The surface this nanobody covers is mostly helical, with a short loop near the target's C-terminus, and it mixes charged side chains with aromatic and aliphatic ones. It belongs to a DUF4325 domain-containing protein from Lachnospiraceae.

Target: MVYIMVFNITGERAVLDSDGDIIFDKIVKAFEKNEDVTLDFKGVNTILSIFMNSAIGHLYSKYTSDYLSKHLIIKNMSKEDLLTLKRVNERAKQFYSQQSDMSEFLREDVFNEQKNN

Starting nanobody: QVQLVESGGGLVQAGGSLRLSCVVSGSIFSTSTLGWYRQAPGKQRELVAAISSNGRTKYVDSVKGRFTISKDNAKKTVYLQMNSLKPEDTADYFCNLIRGPTPELNVWGQGTQVTVSS

This is the structural model for those sequences.
């Protein structure tokens, strides 16, 4: 069992994709050693979807929903944040599915045409 | 943070070839969708080509048969091989990485200029 105190990585605010990447890497390393993971959010007052996507949503690129439900345990996350995490996970499953059509996720207009000399 | 660094742009005569490279920092390369976009002066940015994490590709019609997107997971690099270049291919070319389903998970490079002389 690997126990991760999220506060020790993020402090009070879990709001950065880079912190999410650190947690993702720790989870993957634990799963590669056949160990379960507990993420403990004690002391974390703000949790944004960008962090949740980077730390947890990204796991759907490597693991099934069934595997994650059995081997990843979330503790001390508020009910509101758990609802957000549910939405994050649902969208991540769609994004990483075996369906071939990338067009739903490609963005043509994310770069400003005003990038001039 | 994830960073994207493009290279390989330049000046080339019509009919010529260029190979663009984009090196990605971080462990997310193999699980991300990578793309090349271009923007000509006064035009909107357009998708040129994309490659999914499992290797499936998409091309805009105007480049099919001339451009090839590919990647090397070990080097964390995505490539755009551009053959039979035309003056209308002149643009800034941008590498793009999509690491998840929302716009805030979308990362862009600084761009590399391709100029095709007639």
């Amino acid at each position: 069992m690997v126990y991760i105190m999220v506060f020790n990585i993020t402090g009070e605010r879990a709001v950065l994709d880079s912190d999410g990447d650190i947690i993702f890497d720790k989870i993957v390393k634990a799963f590669e050693k056949n160990e379960d993971v507990t993420l403990d959010f004690k002391g974390v007052n703000t949790i944004l979807s960008i962090f949740m996507n980077s730390a947890i949503g990204h796991l759907y690129s490597k693991y099934t929903s069934d595997y994650l439900s059995k081997h990843l345990i979330i503790k001390n996350m508020s009910k509101e944040d758990l609802l957000t995490l549910k939405r994050v996970n649902e969208r991540a499953k769609q994004f990483y599915s075996q369906q071939s059509d990338m067009s739903e996720f490609l963005r043509e207009d994310v770069f400003n045409e005003q990038k001039n000399n | 943070q994830v960073q994207l660094v493009e290279s390989g742009g330049g000046l080339v005569q019509a009919g010529g070839s260029l190979r663009l490279s984009c090196v990605v920092s971080g462990s997310i390369f193999s699980t991300s969708t990578l793309g090349w976009y271009r923007q000509a002066p006064g035009k909107q940015r357009e998708l040129v080509a994309a490659i999914s994490s499992n290797g499936r590709t998409k091309y805009v019609d105007s480049v099919k048969g001339r451009f090839t997107i590919s990647k090397d997971n070990a080097k964390k690099t995505v490539y755009l091989q551009m053959n039979s270049l035309k003056p209308e291919d002149t643009a800034d070319y941008f590498c793009n990485l999509i690491r998840g389903p929302t716009p805030e998970l979308n990362v862009w490079g600084q761009g590399t200029q391709v100029t095709v002389s007639s």

All structures and outcomes here are computed by a model, and none has been tested experimentally. Numbering runs sequentially along each chain and follows no antibody scheme. Swaps are always in the binder, and each trial modifies the parent sequence, meaning the best design so far.

Initially, the binder's CDR1 loop meets target D25, H58 and S61, while CDR2 lies against target S100, M102 and L106. CDR3 reaches target residues including D17, D21, F95 and F105.

## Trial 1

What do T33K in CDR1 and N106E in CDR3 do to the starting design?

Prediction: Computed binding goes down, and neither swap is kept. Binder T33 grazes target F95, M102 and L106, while binder N106 grazes target R107 and V110. Both become longer and charged, but the model cannot place the variant reliably, so no new contacts explain the loss.

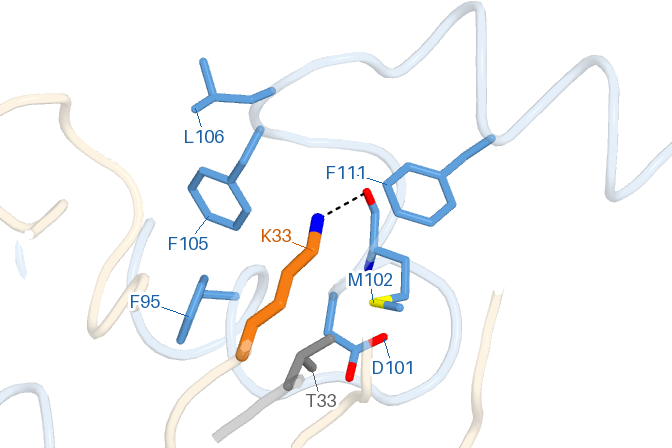
T33K, with the old side chain gray, the new one orange, and target residues including F95, M102 and L106 blue. Each close-up shows one of several predicted models, with close polar atoms joined by dashes; the text goes by what most predictions agree on, which may be fewer bonds.

## Trial 2

What if T33K is paired with N54H in CDR2?

Prediction: Predicted binding is essentially unchanged, so the parent sequence stays. Binder K33 lies against target F95, E104 and F105, with a hydrogen bond to S100 and a salt bridge to E104. Binder H54 rests on target Q98, which the asparagine only brushes.

The pose shifts, bringing binder Y37, L47 and A50 onto target F105. However, binder I28 leaves target H58, and binder A50 leaves target L106. These gains and losses may cancel.

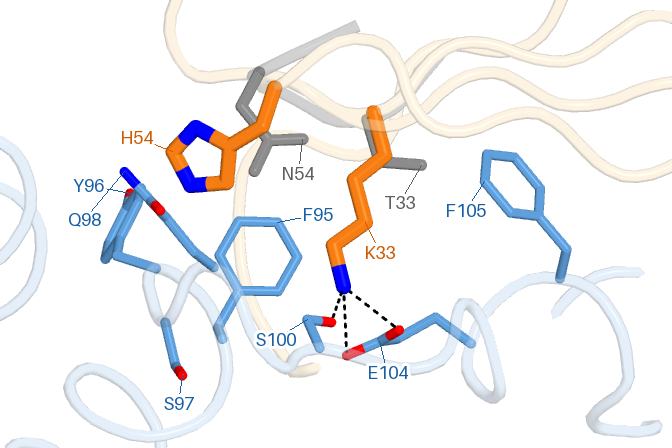
T33K and N54H with target F95, Q98, S100, E104 and F105.

## Trial 3

How does the design fare with S27H in CDR1 and I98V in CDR3?

Prediction: It is less likely to bind, by the model, and its placement is uncertain. Binder S27 hydrogen-bonds to target D25, and binder I98 sits against target F95 and L106. Histidine may not fit the serine's bonding geometry, or the shorter valine may leave a hydrophobic gap.

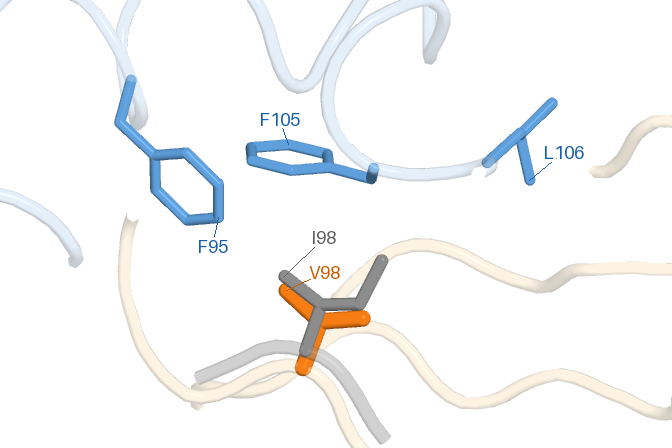
I98V with target F95, F105 and L106.

## Trial 4

What follows from A50L in CDR2 and R99G in CDR3?

Prediction: The variant is predicted to bind more weakly, with no dependable pose. Binder R99 forms salt bridges with target D17 and D21, which glycine cannot do. Leucine may also crowd the spot where binder A50 meets target M102 and L106.

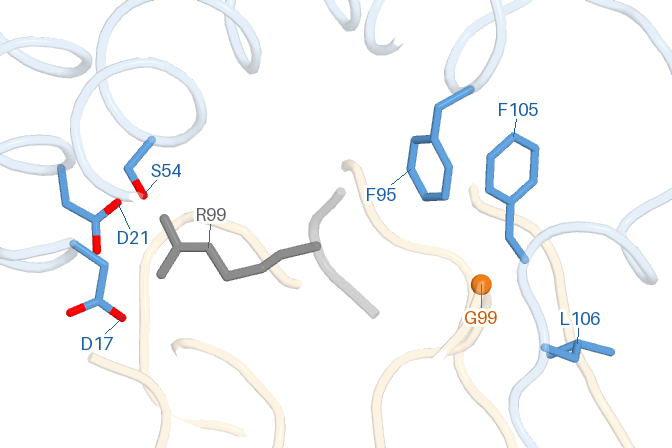
R99G laid onto the earlier pose, with target D17, D21 and S54.

## Trial 5

What is the effect of R99K and N106A, both in CDR3?

Prediction: Predicted binding is reduced, and the binder's position is unresolved. Lysine keeps the positive charge but lacks arginine's broad guanidinium group, which may be needed to span target D17 and D21. Alanine could also contribute by removing an amide near target R107 and V110.

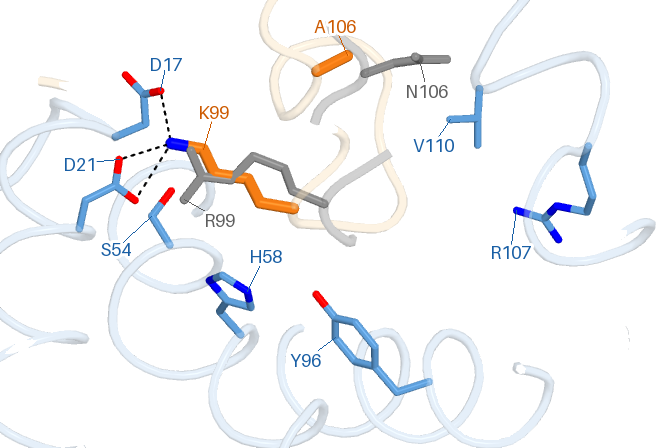
R99K and N106A with target D17, D21, R107 and V110.

## Trial 6

How do R56W in CDR2 and I98L in CDR3 compare with the start?

Prediction: Computed binding goes up, and both swaps enter the parent sequence. Where binder R56 simply rests on target S100, W56 hydrogen-bonds to that residue's backbone and spreads across target S100, D101, M102 and L106. Tryptophan offers a broad ring and a hydrogen-bond donor, plausibly suiting this mixed surface. Binder L98 keeps the contact with target F95 and trades target L106 for F105.

In the binder's framework, Y37 and the R45 backbone engage target V110, and binder Q44 meets target F111. Binder I28 and S52 loosen from target H58 and M102, respectively. Neither swap can be credited alone.

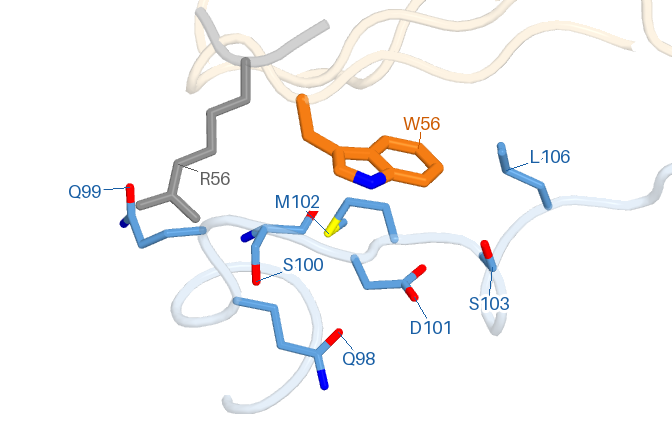
R56W with target S100, D101, M102 and L106.

## Trial 7

What happens with T31H in CDR1 and P101L in CDR3?

Prediction: The design is far less likely to bind, by the model, which settles on no clear arrangement. Binder T31 leans on target S61, and binder P101 nestles against target R91, F95 and F105. Leucine remains hydrophobic but lacks the ring that may hold CDR3 in shape, while histidine adds bulk to CDR1.

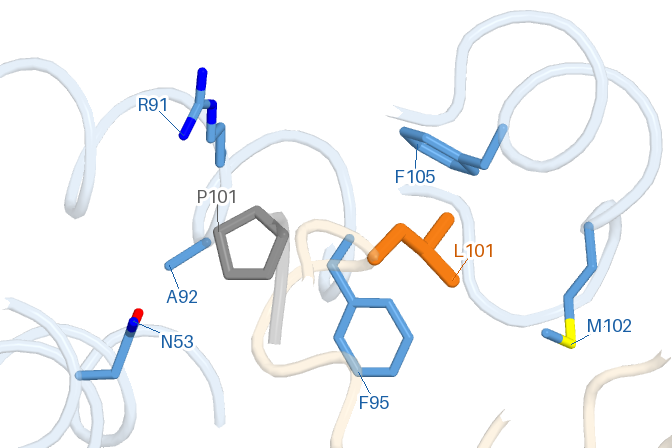
P101L with target R91, F95 and F105.

## Trial 8

What do adjacent tryptophans in CDR3, P101W and T102W, produce?

Prediction: Computed binding falls sharply, leaving no trustworthy pose. Large rings replace both the compact proline against target R91, F95 and F105 and a threonine that only skims target N53 and R91. There may be too little room for them.

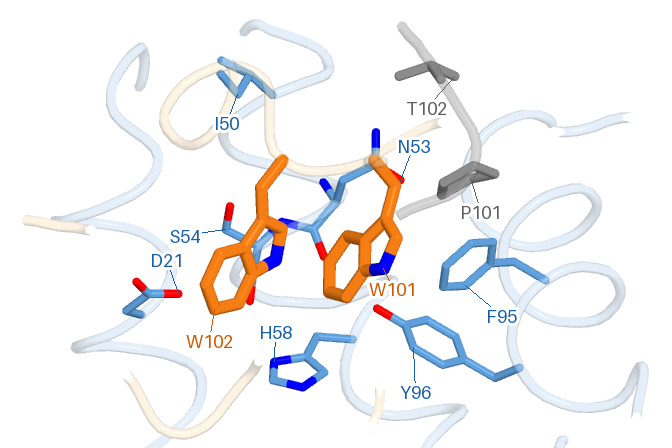
P101W and T102W overlaid on the earlier pose, with target N53, F95 and Y96.

## Trial 9

How does the model respond to G100F and P101R in CDR3?

Prediction: Much weaker binding is expected, and the new contacts are unknown. Binder G100 has little contact with target F95 and Y96, but glycine may permit a turn that phenylalanine resists. Arginine also puts positive charge where the proline meets target R91, possibly causing repulsion.

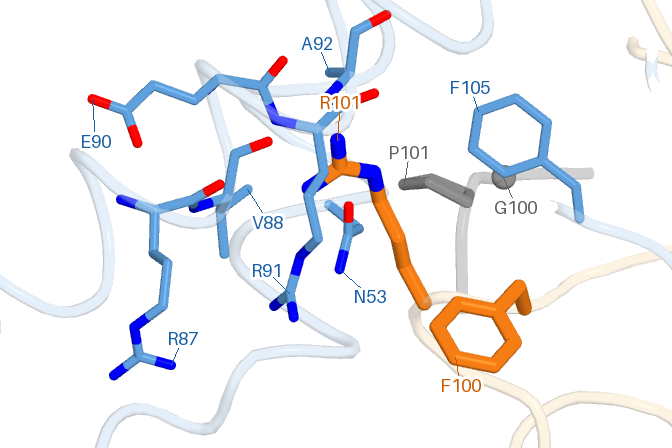
G100F and P101R superimposed on the earlier pose, with target E90, R91 and F105.

## Trial 10

What comes of T31S in CDR1 with G100D in CDR3?

Prediction: Predicted binding is greatly reduced, and no convincing complex emerges. Serine removes a methyl group beside target S61. Aspartate restricts the backbone and adds charge near the aromatic target residues F95 and Y96, which could be costly.

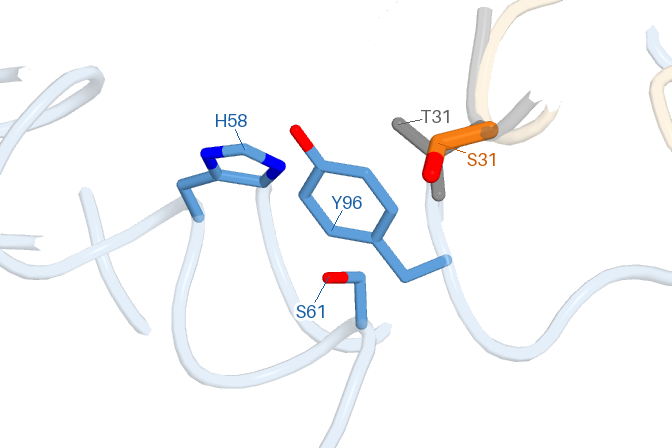
T31S laid onto the earlier pose, with target H58, S61 and Y96.

## Trial 11

Where do A50V and S52L, both in CDR2, take the design?

Prediction: It is predicted to bind much more weakly and cannot be positioned with confidence. Binder A50 contacts target L106, while binder S52 lightly touches target Q99 and M102. Both replacements are larger and branched, so crowding is a reasonable guess.

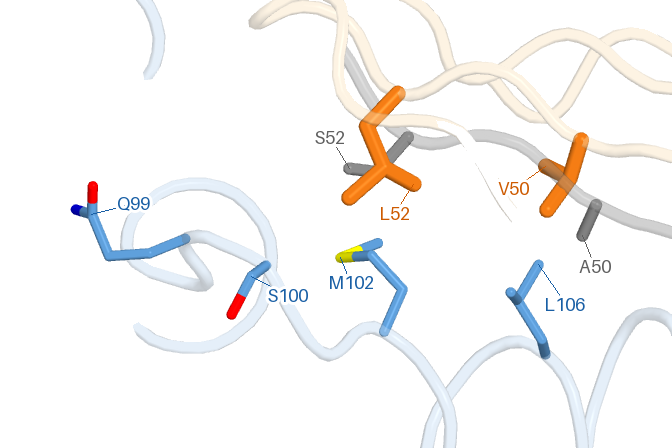
A50V and S52L with target Q99, S100, M102 and L106.

## Trial 12

What results from L98I and R99L in CDR3?

Prediction: Computed binding drops steeply, with the pose in doubt. The first swap restores the original isoleucine where binder L98 meets target F95 and F105. The second offers only hydrocarbon to target D17 and D21. Losing those salt bridges is a likely cause, though the reversion may matter too.

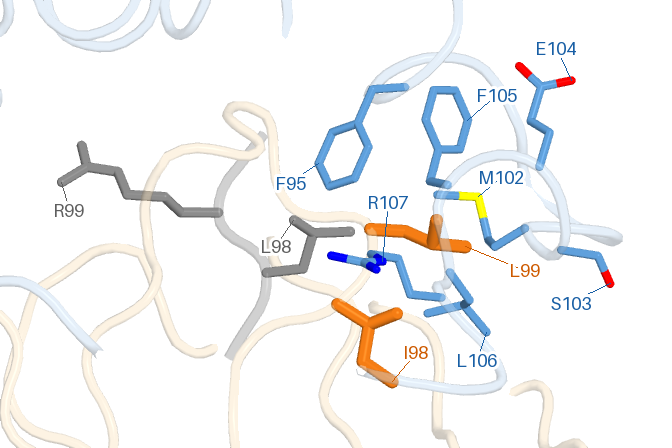
L98I and R99L overlaid on the earlier pose, with target F95, F105 and L106.

## Trial 13

What about two amides, I28Q in CDR1 and R99N in CDR3?

Prediction: By the model, binding is much less likely, and the interface is undefined. Binder I28 only brushes target H58 in the parent sequence, so suspicion falls more on R99N. Asparagine is polar, but it is short and cannot form salt bridges with target D17 and D21.

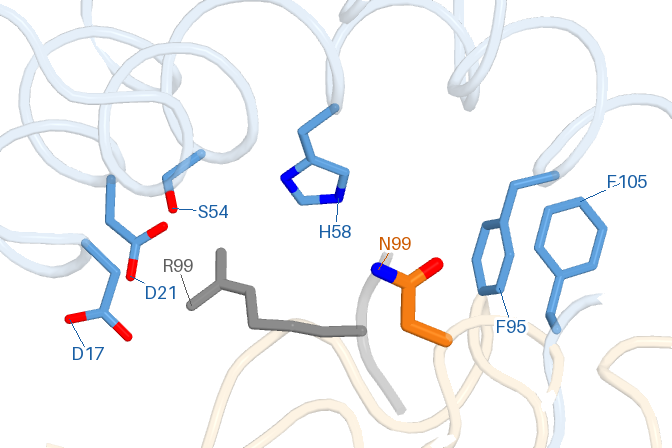
R99N superimposed on the earlier pose, with target D17, D21 and H58.

## Trial 14

How do A50Y in CDR2 and P101M in CDR3 play out?

Prediction: There is a large loss of computed binding, and no reliable placement. Tyrosine may overfill the alanine's space beside target L106. Methionine could suit target F95 and F105 chemically, but it lacks proline's backbone constraint.

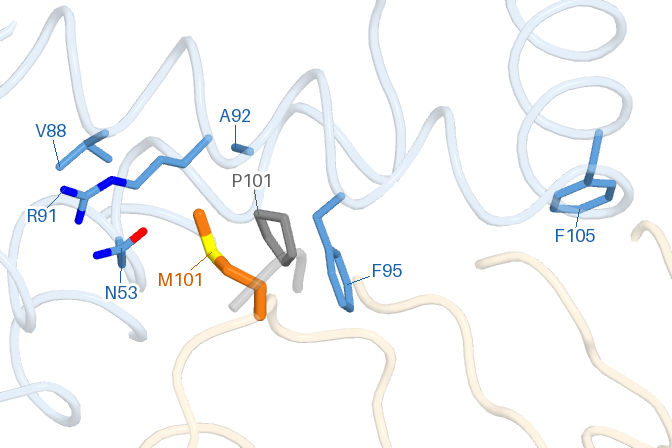
P101M with target R91, F95 and F105.

## Trial 15

What does R99G do alongside L105Q in CDR3?

Prediction: The pair strongly reduces predicted binding and leaves the pose unsettled. Glycine removes the charge facing target D17 and D21. Glutamine might hydrogen-bond to target N53, where binder L105 rests, but no usable structure shows whether it does.

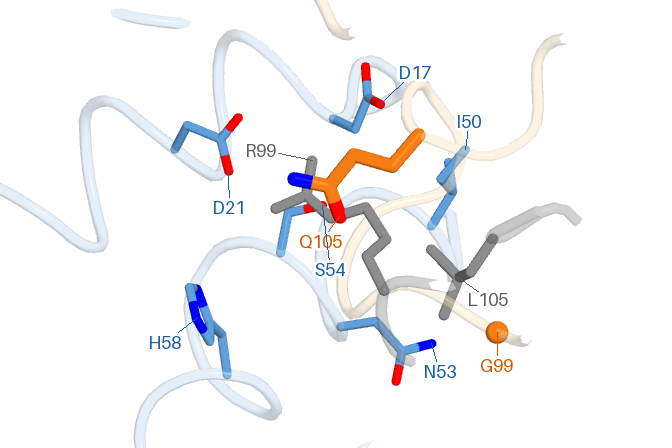
R99G and L105Q laid onto the earlier pose, with target D17, D21 and N53.

## Trial 16

What is expected of P103Y and E104H in CDR3?

Prediction: Binding is predicted to be far weaker, with no clear docking position. Binder P103 only skims target R107 but may shape the loop. Binder E104 hydrogen-bonds to target S49, and histidine may not reproduce the carboxylate's reach.

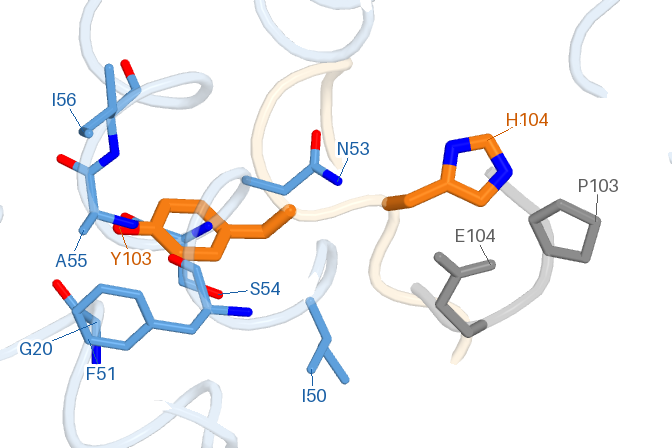
P103Y and E104H overlaid on the earlier pose, with target I50, F51 and N53.

## Trial 17

And if P103Y accompanies L98Y in the same loop?

Prediction: Computed binding goes down markedly, and the complex is too uncertain to interpret. Tyrosine may be too bulky or polar for the leucine's place against target F95 and F105. Since P103Y also appears in trial 16, losing that proline could account for both results.

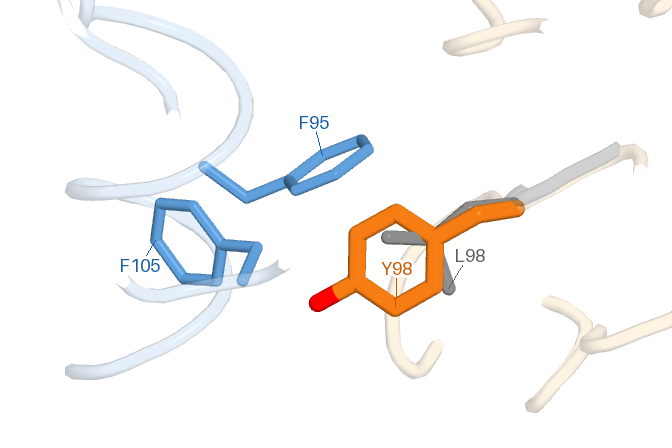
L98Y superimposed on the earlier pose, with target F95 and F105.

## Trial 18

What do S52T in CDR2 and P101A in CDR3 bring?

Prediction: The model finds this variant far less likely to bind and gives it no firm pose. Threonine adds a methyl group near target Q99 and M102. Alanine is unlikely to crowd target R91, F95 or F105, suggesting that proline's shape or rigidity matters, although S52T may share responsibility.

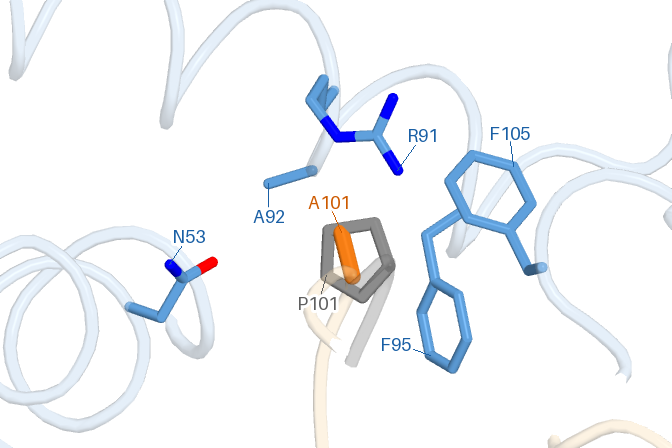
P101A with target R91, F95 and F105.

## Trial 19

What do T33K in CDR1 and N106E in CDR3 do when the parent sequence carries W56 and L98?

Prediction: Predicted binding is greatly improved, and both swaps are kept. Binder T33 only grazes target F95, M102 and L106, whereas K33 lies along target F95 and F105 and hydrogen-bonds to target S100 and the F95 backbone. Lysine's hydrocarbon stem appears to suit the rings while its amine reaches polar partners. Binder N106 has no consistent contact, but E106 forms a salt bridge with target R107 and rests against target F111.

The pose shifts, so that binder I28, L47 and A50 meet target H58, L106 and F105, respectively. Binder Y37 loses its hydrogen bond to the target R107 backbone and its contact with target V110, and binder Q44 leaves target F111.

The same swaps lower computed binding in trial 1. Their value therefore depends on R56W, I98L or both, perhaps because these support a pose the new charges can use.

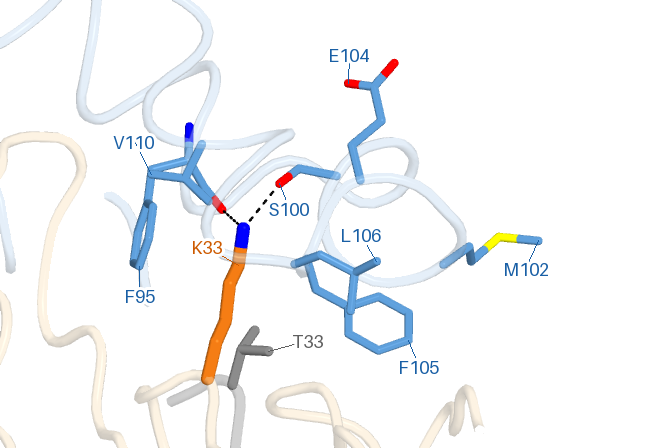
T33K with target F95, S100, E104 and F105.

## The resulting design

The best design overall combines T33K, R56W, I98L and N106E. It has a confidently modelled interface and is predicted to bind much more tightly than the start.

Final sequence: QVQLVESGGGLVQAGGSLRLSCVVSGSIFSTSKLGWYRQAPGKQRELVAAISSNGWTKYVDSVKGRFTISKDNAKKTVYLQMNSLKPEDTADYFCNLLRGPTPELEVWGQGTQVTVSS

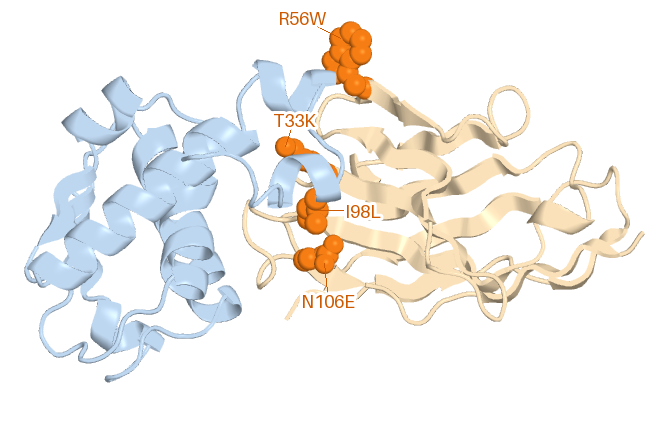
The whole final complex, with the target pale blue, the binder pale orange, and side chains that differ from the start as orange spheres.

## What this target wants

The predictions favor close packing around target F95 and F105, supplied by binder K33, A50, W56, L98 and P101. That means a long, amine-tipped side chain at binder position 33, a small one at 50, a broad aromatic at 56, an aliphatic at 98 and proline at 101.

Around this patch they favor complementary charges: binder R99 against target D17 and D21, and binder E106 against target R107. The K33 and E106 pair helps only in the background containing W56 and L98. In the final model, binder K58 also pairs with target D109, binder residues 52 to 54 hydrogen-bond to target D101, and binder T31 and E104 hydrogen-bond to target H58 and S49, respectively.

Because every trial changes two residues, lessons about single positions remain inferences. With that limit, the predictions argue against replacing binder R99, even with lysine, against enlarging binder A50 or S52, and against altering T31 or the glycine and prolines at binder positions 100, 101 and 103.